# A two-helix minibinder against a TonB C-terminal domain-containing protein

Our starting design is a 64-residue minibinder that lays two helices against a bacterial TonB C-terminal domain-containing protein.

Target: MKPSESIDMKGRLTLQKRNAAGELVEQVAADNSIMLSGRELVARMFIHKAIDPPIDPISYVAVGTGTTAVDPANTQLQTELFRKPINTIDPTQHVTTTSDKKIKLTISAELDFNEANGALTEAGLFNAANAGVMYNRVVFDPINKSTDFKLTLIWEIVF

Starting design: SEQNEIAKLIIIKHLAKKVRDARKKYGDTEDYQEYKAHIMMKISFVQFLFAVLLSPEELEKLIQ

Here is the predicted structure of the unmutated complex.
Amino acid sequence: MKPSESIDMKGRLTLQKRNAAGELVEQVAADNSIMLSGRELVARMFIHKAIDPPIDPISYVAVGTGTTAVDPANTQLQTELFRKPINTIDPTQHVTTTSDKKIKLTISAELDFNEANGALTEAGLFNAANAGVMYNRVVFDPINKSTDFKLTLIWEIVF
Amino acid sequence: SEQNEIAKLIIIKHLAKKVRDARKKYGDTEDYQEYKAHIMMKISFVQFLFAVLLSPEELEKLIQ
């Protein structure tokens, strides 16, 4: 018998669409894999003591209307529409133990009634308000965002 | 931020414990080394996610 551990980290994005009364009217979920861009950080960590330029933490979600299949070499969304700062991570609420003794990190953001309206099909996590490094990209069946709805994005990453 | 540091350390300490436990159970075998390599890749992604780096010495202490 031998130990096993997948080299890929799996993420799950859930999108929740709510009306002005706060009622959940639609929910879409998609699984995704981590992008290759994180490997550059690993290499820089092992070959020198300082990172130049400094790398910022993941701090934004972006959404878009592109539909091309996810490729691990992707560095940006196909058709980016909007970026939103993620909610503050509170370790006591957002770093939890699963029933099979793994650790789950939860990252979220909310798109208000007037934000990111369109037929959303893709999302990604970024470390900057513009450009930056993309951590992951997920493509999903369209969810139509309009001014009648807020949209909550919930990313769960299991380690 | 302090919250990012705390979150990072929780996740990395969990992963490091998996390496230590596997070493105790399976010994220093090729199967253990492959398992360790996969865990170390996950630790690297956590450091990227929070942009907080451990030195090689600090990381070695956690997995010893």
């Amino acid at each position: 018998m031998k130990p096993s551990e997948s080299i890929d980290m799996k993420g799950r994005l859930t999108l929740q669409k709510r009306n002005a009364a706060g009622e959940l009217v639609e929910q879409v979920a998609a699984d995704n894999s981590i992008m290759l861009s994180g490997r550059e950080l690993v290499a820089r960590m092992f070959i020198h003591k300082a990172i130049d330029p400094p790398i910022d933490p993941i701090s934004y979600v972006a959404v878009g209307t592109g539909t091309t299949a996810v490729d691990p070499a992707n560095t940006q969304l196909q058709t980016e529409l909007f970026r939103k700062p993620i909610n503050t991570i509170d370790p006591t609420q957002h770093v939890t133990t699963t029933s099979d003794k793994k650790i789950k990190l939860t990252i979220s953001a909310e798109l208000d009634f007037n934000e990111a309206n369109g037929a959303l099909t893709e999302a990604g996590l970024f470390n900057a308000a513009n450009a930056g490094v993309m951590y992951n990209r997920v493509v999903f069946d369209p969810i139509n965002k309009s001014t009648d709805f807020k949209l909550t994005l919930i990313w769960e990453i299991v380690f | 931020s302090e919250q990012n540091e705390i979150a990072k350390l929780i996740i990395i300490k969990h992963l490091a414990k998996k390496v230590r436990d596997a070493r105790k159970k399976y010994g220093d075998t090729e199967d253990y080394q492959e398992y360790k390599a996969h865990i170390m890749m996950k630790i690297s992604f956590v450091q990227f996610l929070f942009a907080v780096l451990l030195s090689p010495e600090e990381l070695e202490k956690l997995i010893q």

The first helix runs past the target's Pro91, Val95, Ile103 and terminal Phe159. The second follows the target's N-terminal loop, then reaches a greasy surface around Leu41, Ile58 and Tyr135. Nothing here has been assayed: the structures and all effects on binding are a model's predictions.

Each design is compared with the best so far, the working design. Changed residues always belong to the binder.

## F45V/A51M

Phe45 rests on the target's Met9 and Ile34, and Ala51 on its Ile55–Pro57 loop. Changing both is predicted to destabilize the complex severely.

No reliable pose emerges. Valine may leave a cavity, or methionine may crowd the loop.

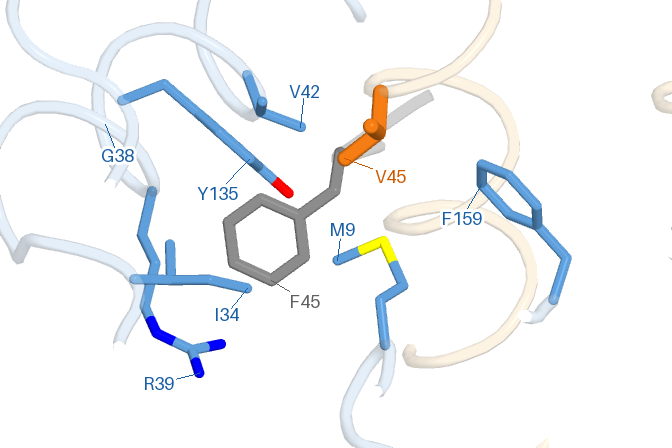
F45V near Met9, Ile34 and Tyr135, with the old side chain gray, the new one orange and target residues blue. Throughout, dashed lines are the polar contacts of just the one model drawn; the text counts only contacts that most of the models share.

## L15M/K42H

Leu15 touches the target's Phe159, while Lys42 lies against Met9 and forms a salt bridge with Glu5. This design is far less likely to bind, by the model.

Its placement is uncertain. Histidine, shorter and mostly neutral, would replace the salt bridge poorly, though methionine could also contribute.

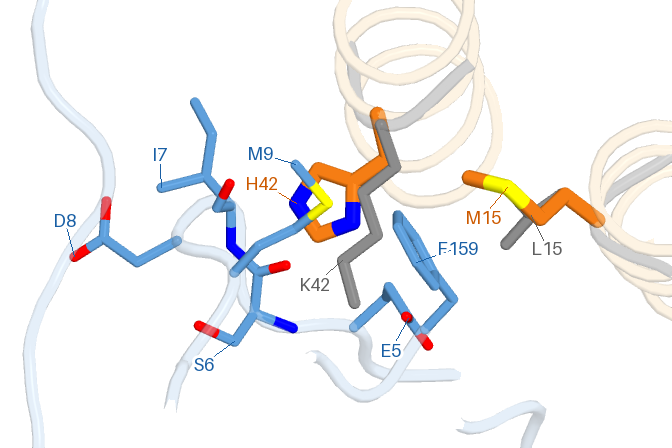
L15M/K42H overlaid on the earlier pose, near target Glu5, Met9 and Phe159.

## H38F/Q47K

His38 hydrogen-bonds to the backbone of target Glu5 and touches Ile7; Gln47 grazes Met45. The prediction is a much less stable complex.

Without a trustworthy pose, we can only suspect the hydrogen bond, which phenylalanine's ring cannot make.

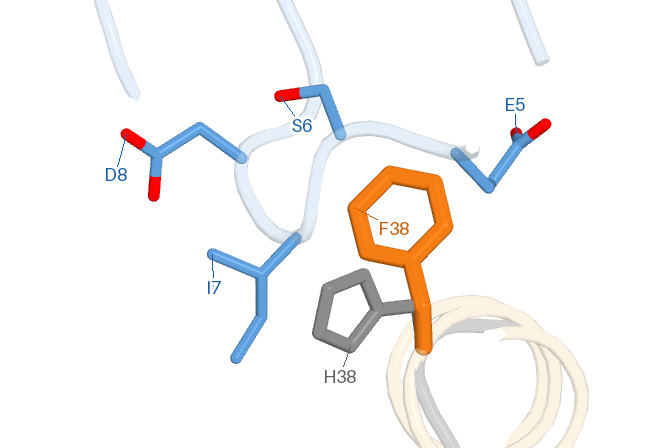
H38F overlaid on the earlier pose, beside target Glu5 through Asp8.

## L15K/L54F

Leu15 sits against the target's Phe159, and Leu54 has no lasting contact. The model rates this pair much less likely to bind.

It settles on no clear arrangement. A charge at a nonpolar contact is one plausible cost.

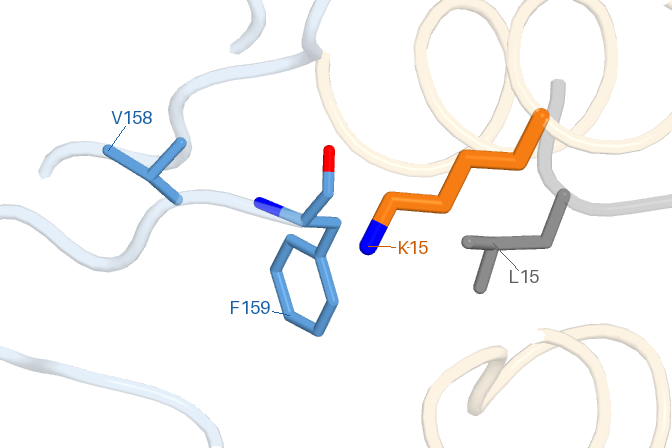
L15K overlaid on the earlier pose, near target Val158 and Phe159.

## A51W/L53M

Just beyond the second helix, Ala51 meets the target's Ile55–Pro57 loop and Leu53 meets its Met45. These changes are predicted to destabilize the complex greatly.

Again the pose is unresolved. Both larger replacements for Ala51 have fared badly, suggesting limited room, although neither comes alone.

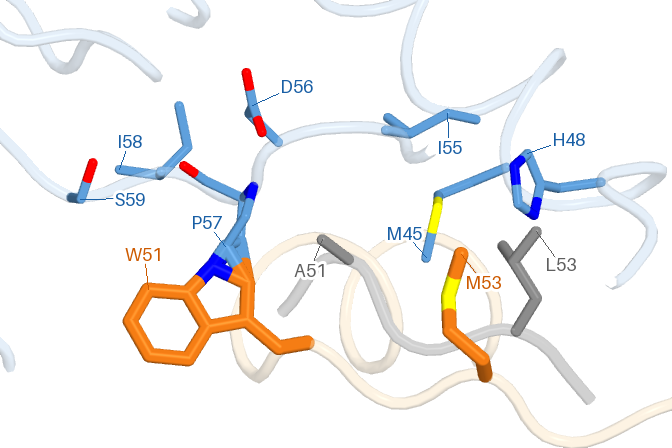
A51W/L53M near target Met45 and Ile55 through Ser59.

## K18R/L53I

Lys18 forms a salt bridge with the target's Glu5, and Leu53 leans on Met45. The pair is predicted to stabilize the complex substantially, and becomes the working design.

Arg18 keeps the bridge and adds a hydrogen bond to the backbone of target Phe159, while Ile53 only brushes Met45. Arginine's branched tip can serve two partners, probably tying the target's two ends together, but the gain belongs to the pair.

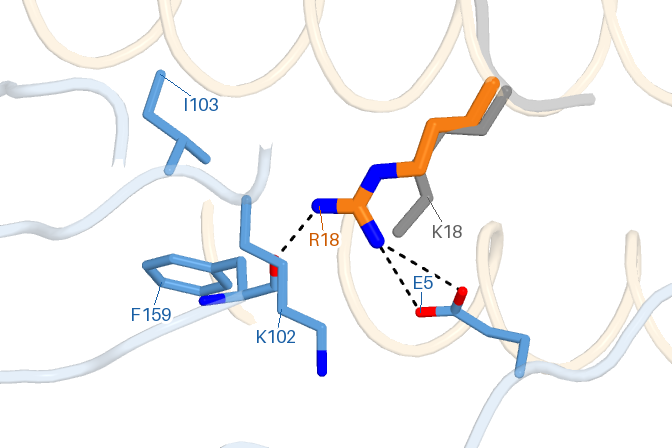
K18R with target Glu5, Lys102, Ile103 and Phe159.

## Q3N/Y26F

Gln3 touches the target's Pro91, and Tyr26 covers Met1 through Pro3. By the model, this design is more likely to bind, so we carry both changes forward.

Asn3 retains Pro91 and hydrogen-bonds to the backbone of target Ile89; Phe26 keeps tyrosine's contacts. The shorter amide may anchor the helix's start, and the hydroxyl at 26 seems dispensable.

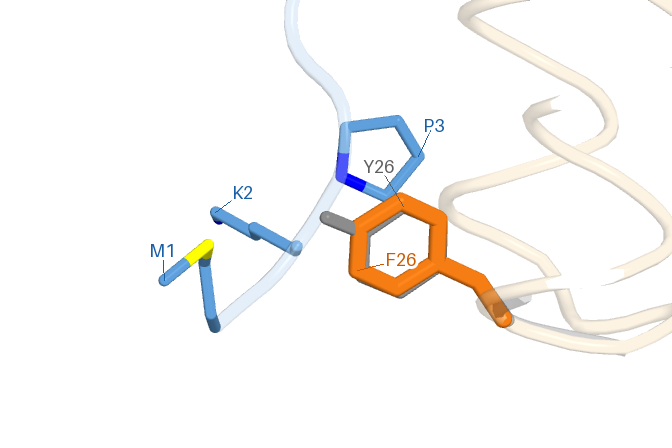
Y26F against target Met1, Lys2 and Pro3.

## A7S/R18K

Ala7 lightly touches the target's Ile89, Pro91 and Val95, while Arg18 links Glu5 and Phe159. The changes are predicted to destabilize the complex, and are set aside.

Ser7 sits much as alanine does. Lys18 keeps the salt bridge but loses the backbone bond, supporting our reading of arginine, though serine may share the cost.

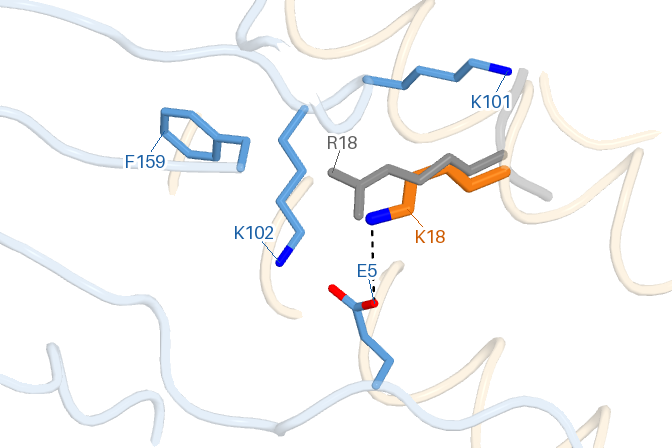
R18K with target Glu5, Lys101, Lys102 and Phe159.

## Y35F/L49M

Tyr35 lies along the target's Pro3 through Glu5. Leu49 contacts Ile58 and Tyr135, with a backbone hydrogen bond to Ile58. The model predicts a more stable complex, and this becomes the working design.

Both replacements keep the same partners, and the binder's Phe50 gains target Ile89. Flexible methionine may settle in better, but the contacts do not clearly explain the gain.

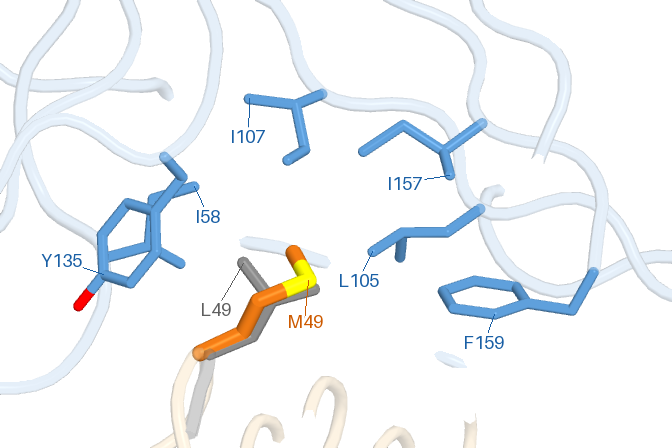
L49M among target Ile58, Leu105, Ile107, Tyr135 and Ile157.

## S44N/F50L

Ser44 skims the target's Met45, and Phe50 lies against Ile89 and Leu105. Binding becomes far less likely, by the model.

Asn44 presses closer to Met45, but Leu50 loses Leu105 and only grazes Pro57 and Ile89. Leucine is probably too small to span this hydrophobic patch.

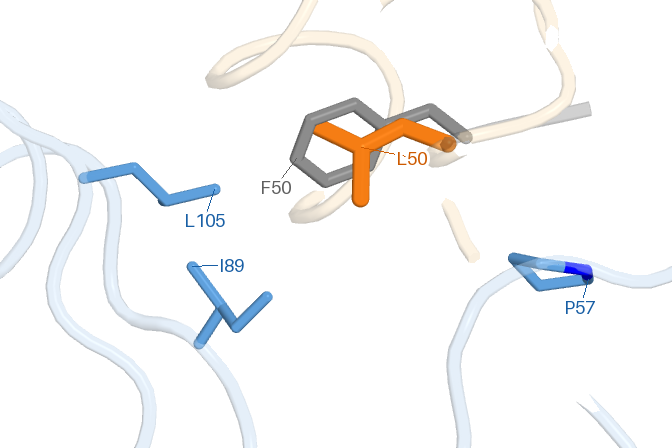
F50L near target Pro57, Ile89 and Leu105.

## N4R/I39V

Asn4 is at the fringe of the target's Pro57 and Ile89, and Ile39 touches Glu5. This pair is predicted to destabilize the complex.

Arg4 now rests on Pro57 and Val39 keeps Glu5, but the binder's Asn3 loses its hydrogen bond. The larger neighbor may nudge that anchor away.

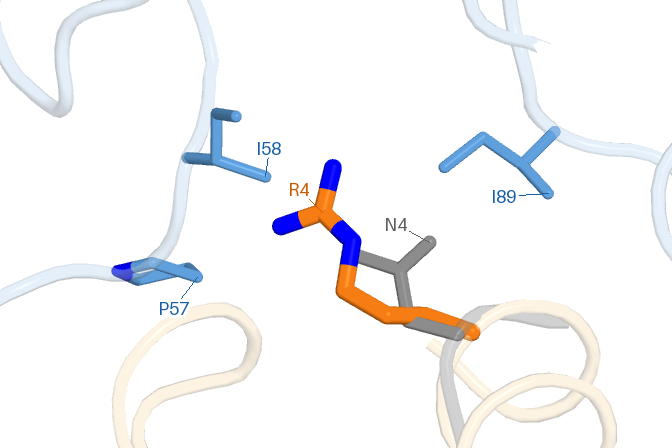
N4R near target Pro57, Ile58 and Ile89.

## H38K/F48L

His38 follows the target's Glu5 through Ile7, bonding to the backbone. Phe48 contacts the target's Met45, His48, Val133 and Tyr135. The design is much less likely to bind, by the model.

Lys38 keeps the hydrogen bond. Leu48 retains Met45 but trades the other partners for Leu41, Val42 and Ile58, suggesting that the helix shifts without the ring.

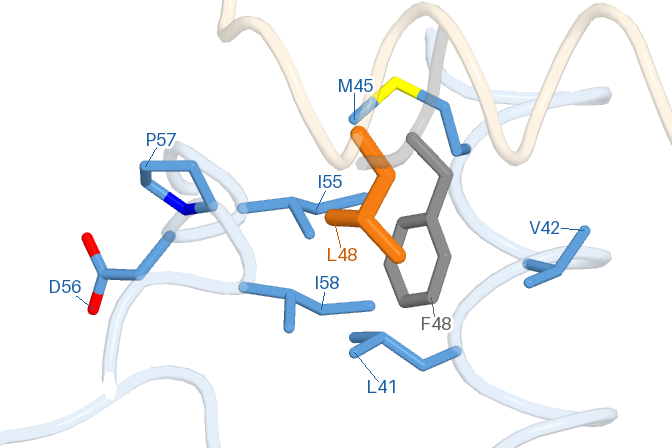
F48L near target Leu41, Val42, Met45 and Ile58.

## H14Y/D31Q

His14 touches the target's Lys102 and Ile103 and bonds to the backbone of Lys101; Asp31 meets Lys2 and Pro3. Here the model predicts destabilization.

Tyr14 gains Phe159 but loses the hydrogen bond, and Gln31 loses Pro3. The binder's Arg18 also releases Phe159, so the bigger ring may disturb its neighbors.

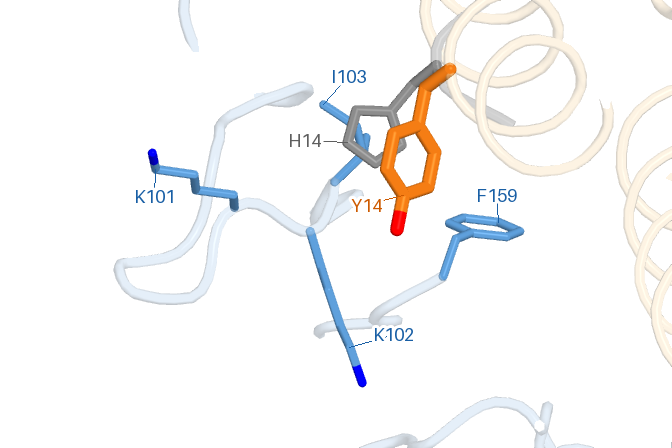
H14Y with target Lys101 through Ile103 and Phe159.

## F48M/M49F

Phe48 reaches the target's His48, Val133 and Tyr135, while Met49 contacts Ile58 and Tyr135. Swapping them makes binding less likely, by the model.

Phe49 keeps Ile58 and gains Leu105, Ile107 and Ile157, but neither residue now touches Tyr135. Met48, like leucine, moves toward Leu41 and Val42. A ring at 49 apparently cannot replace one at 48.

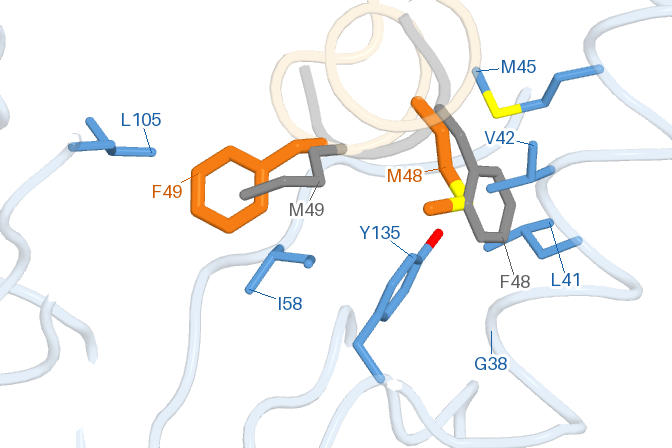
F48M/M49F near target Leu41, Met45, Ile58, Leu105 and Tyr135.

## Y32F/H38K

Tyr32 just reaches the target's Pro3, and His38 bonds to the backbone of Glu5. Predicted stability is essentially unchanged, and we keep the working design.

Phe32 remains peripheral, and Lys38 preserves the bond. Position 38 therefore seems to accept another hydrogen-bond donor, pointing to F48L as the main cost in H38K/F48L.

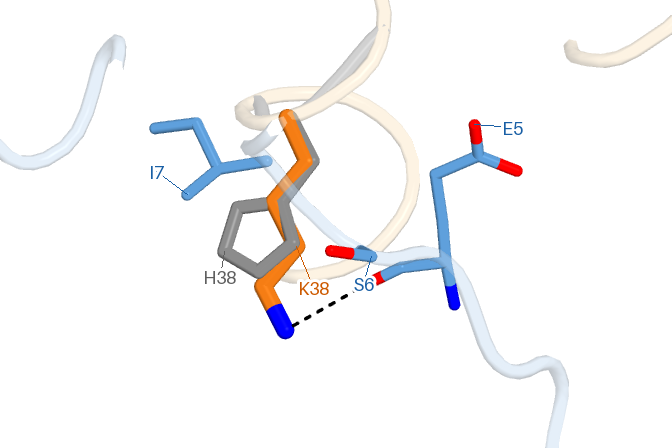
H38K beside target Glu5, Ser6 and Ile7.

## S44N/F45A

Ser44 is at the edge of target Met45. Phe45 now nests among the target's Met9, Ile34, Leu36, Leu41, Met45 and Tyr135. A large destabilization is predicted.

Ala45 keeps only Met9, probably leaving the pocket unfilled. However, Asn44 again presses on Met45, and since both designs containing it fare badly, it may contribute.

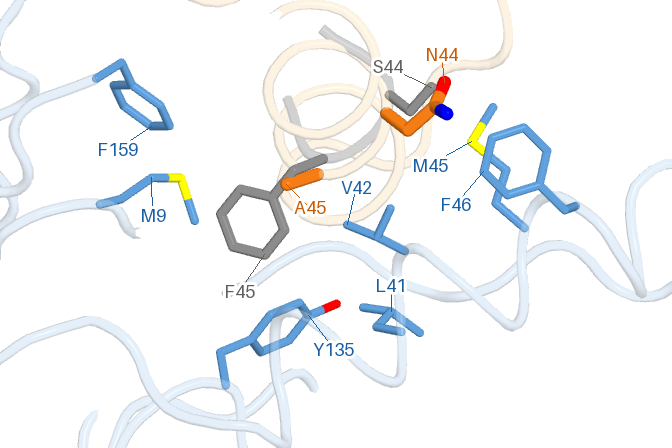
S44N/F45A near target Met9, Leu41, Met45 and Tyr135.

## L15Q/V46I

Leu15 and Val46 both touch the target's Phe159. By the model, this design is far less likely to bind.

No dependable pose is found. Methionine, lysine and glutamine at 15 all accompany this result, each with a second change. Leucine's branched shape may matter as well as its greasiness.

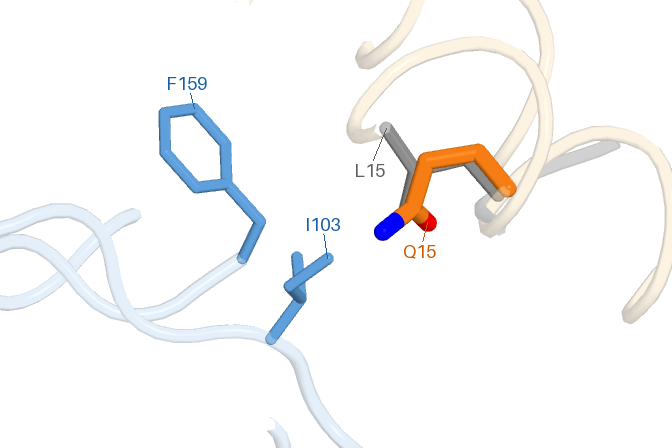
L15Q near target Ile103 and Phe159.

## What this target wants

The best design carries Q3N/K18R/Y26F/Y35F/L49M/L53I. It has a confidently modelled interface and is predicted to be far more likely to bind than the start.

Final design: SENNEIAKLIIIKHLAKRVRDARKKFGDTEDYQEFKAHIMMKISFVQFMFAVILSPEELEKLIQ

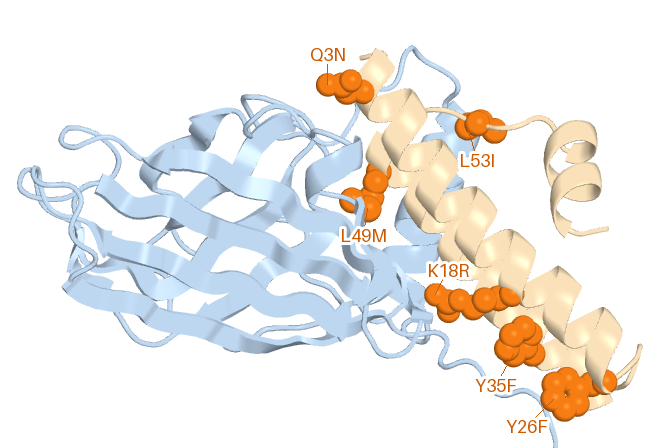
The final complex, with the target pale blue, the binder pale orange and changed side chains as orange spheres.

Because changes come in pairs, individual preferences remain inferences. The predictions favor a hydrophobic core with phenylalanines at binder positions 45, 48 and 50, methionine at 49, and Leu15 and Val46 against the target's Phe159. Along the target's N-terminal loop, they favor rings at 26 and 35, with no need for hydroxyls.

They also favor polar anchors: Arg18 and Lys42 for the target's Glu5, and backbone hydrogen bonds from Asn3, His14, Arg18 and histidine or lysine at 38. They discourage shrinking the core rings, replacing Leu15, enlarging Ala51, or gaining a contact at the expense of one of those hydrogen bonds.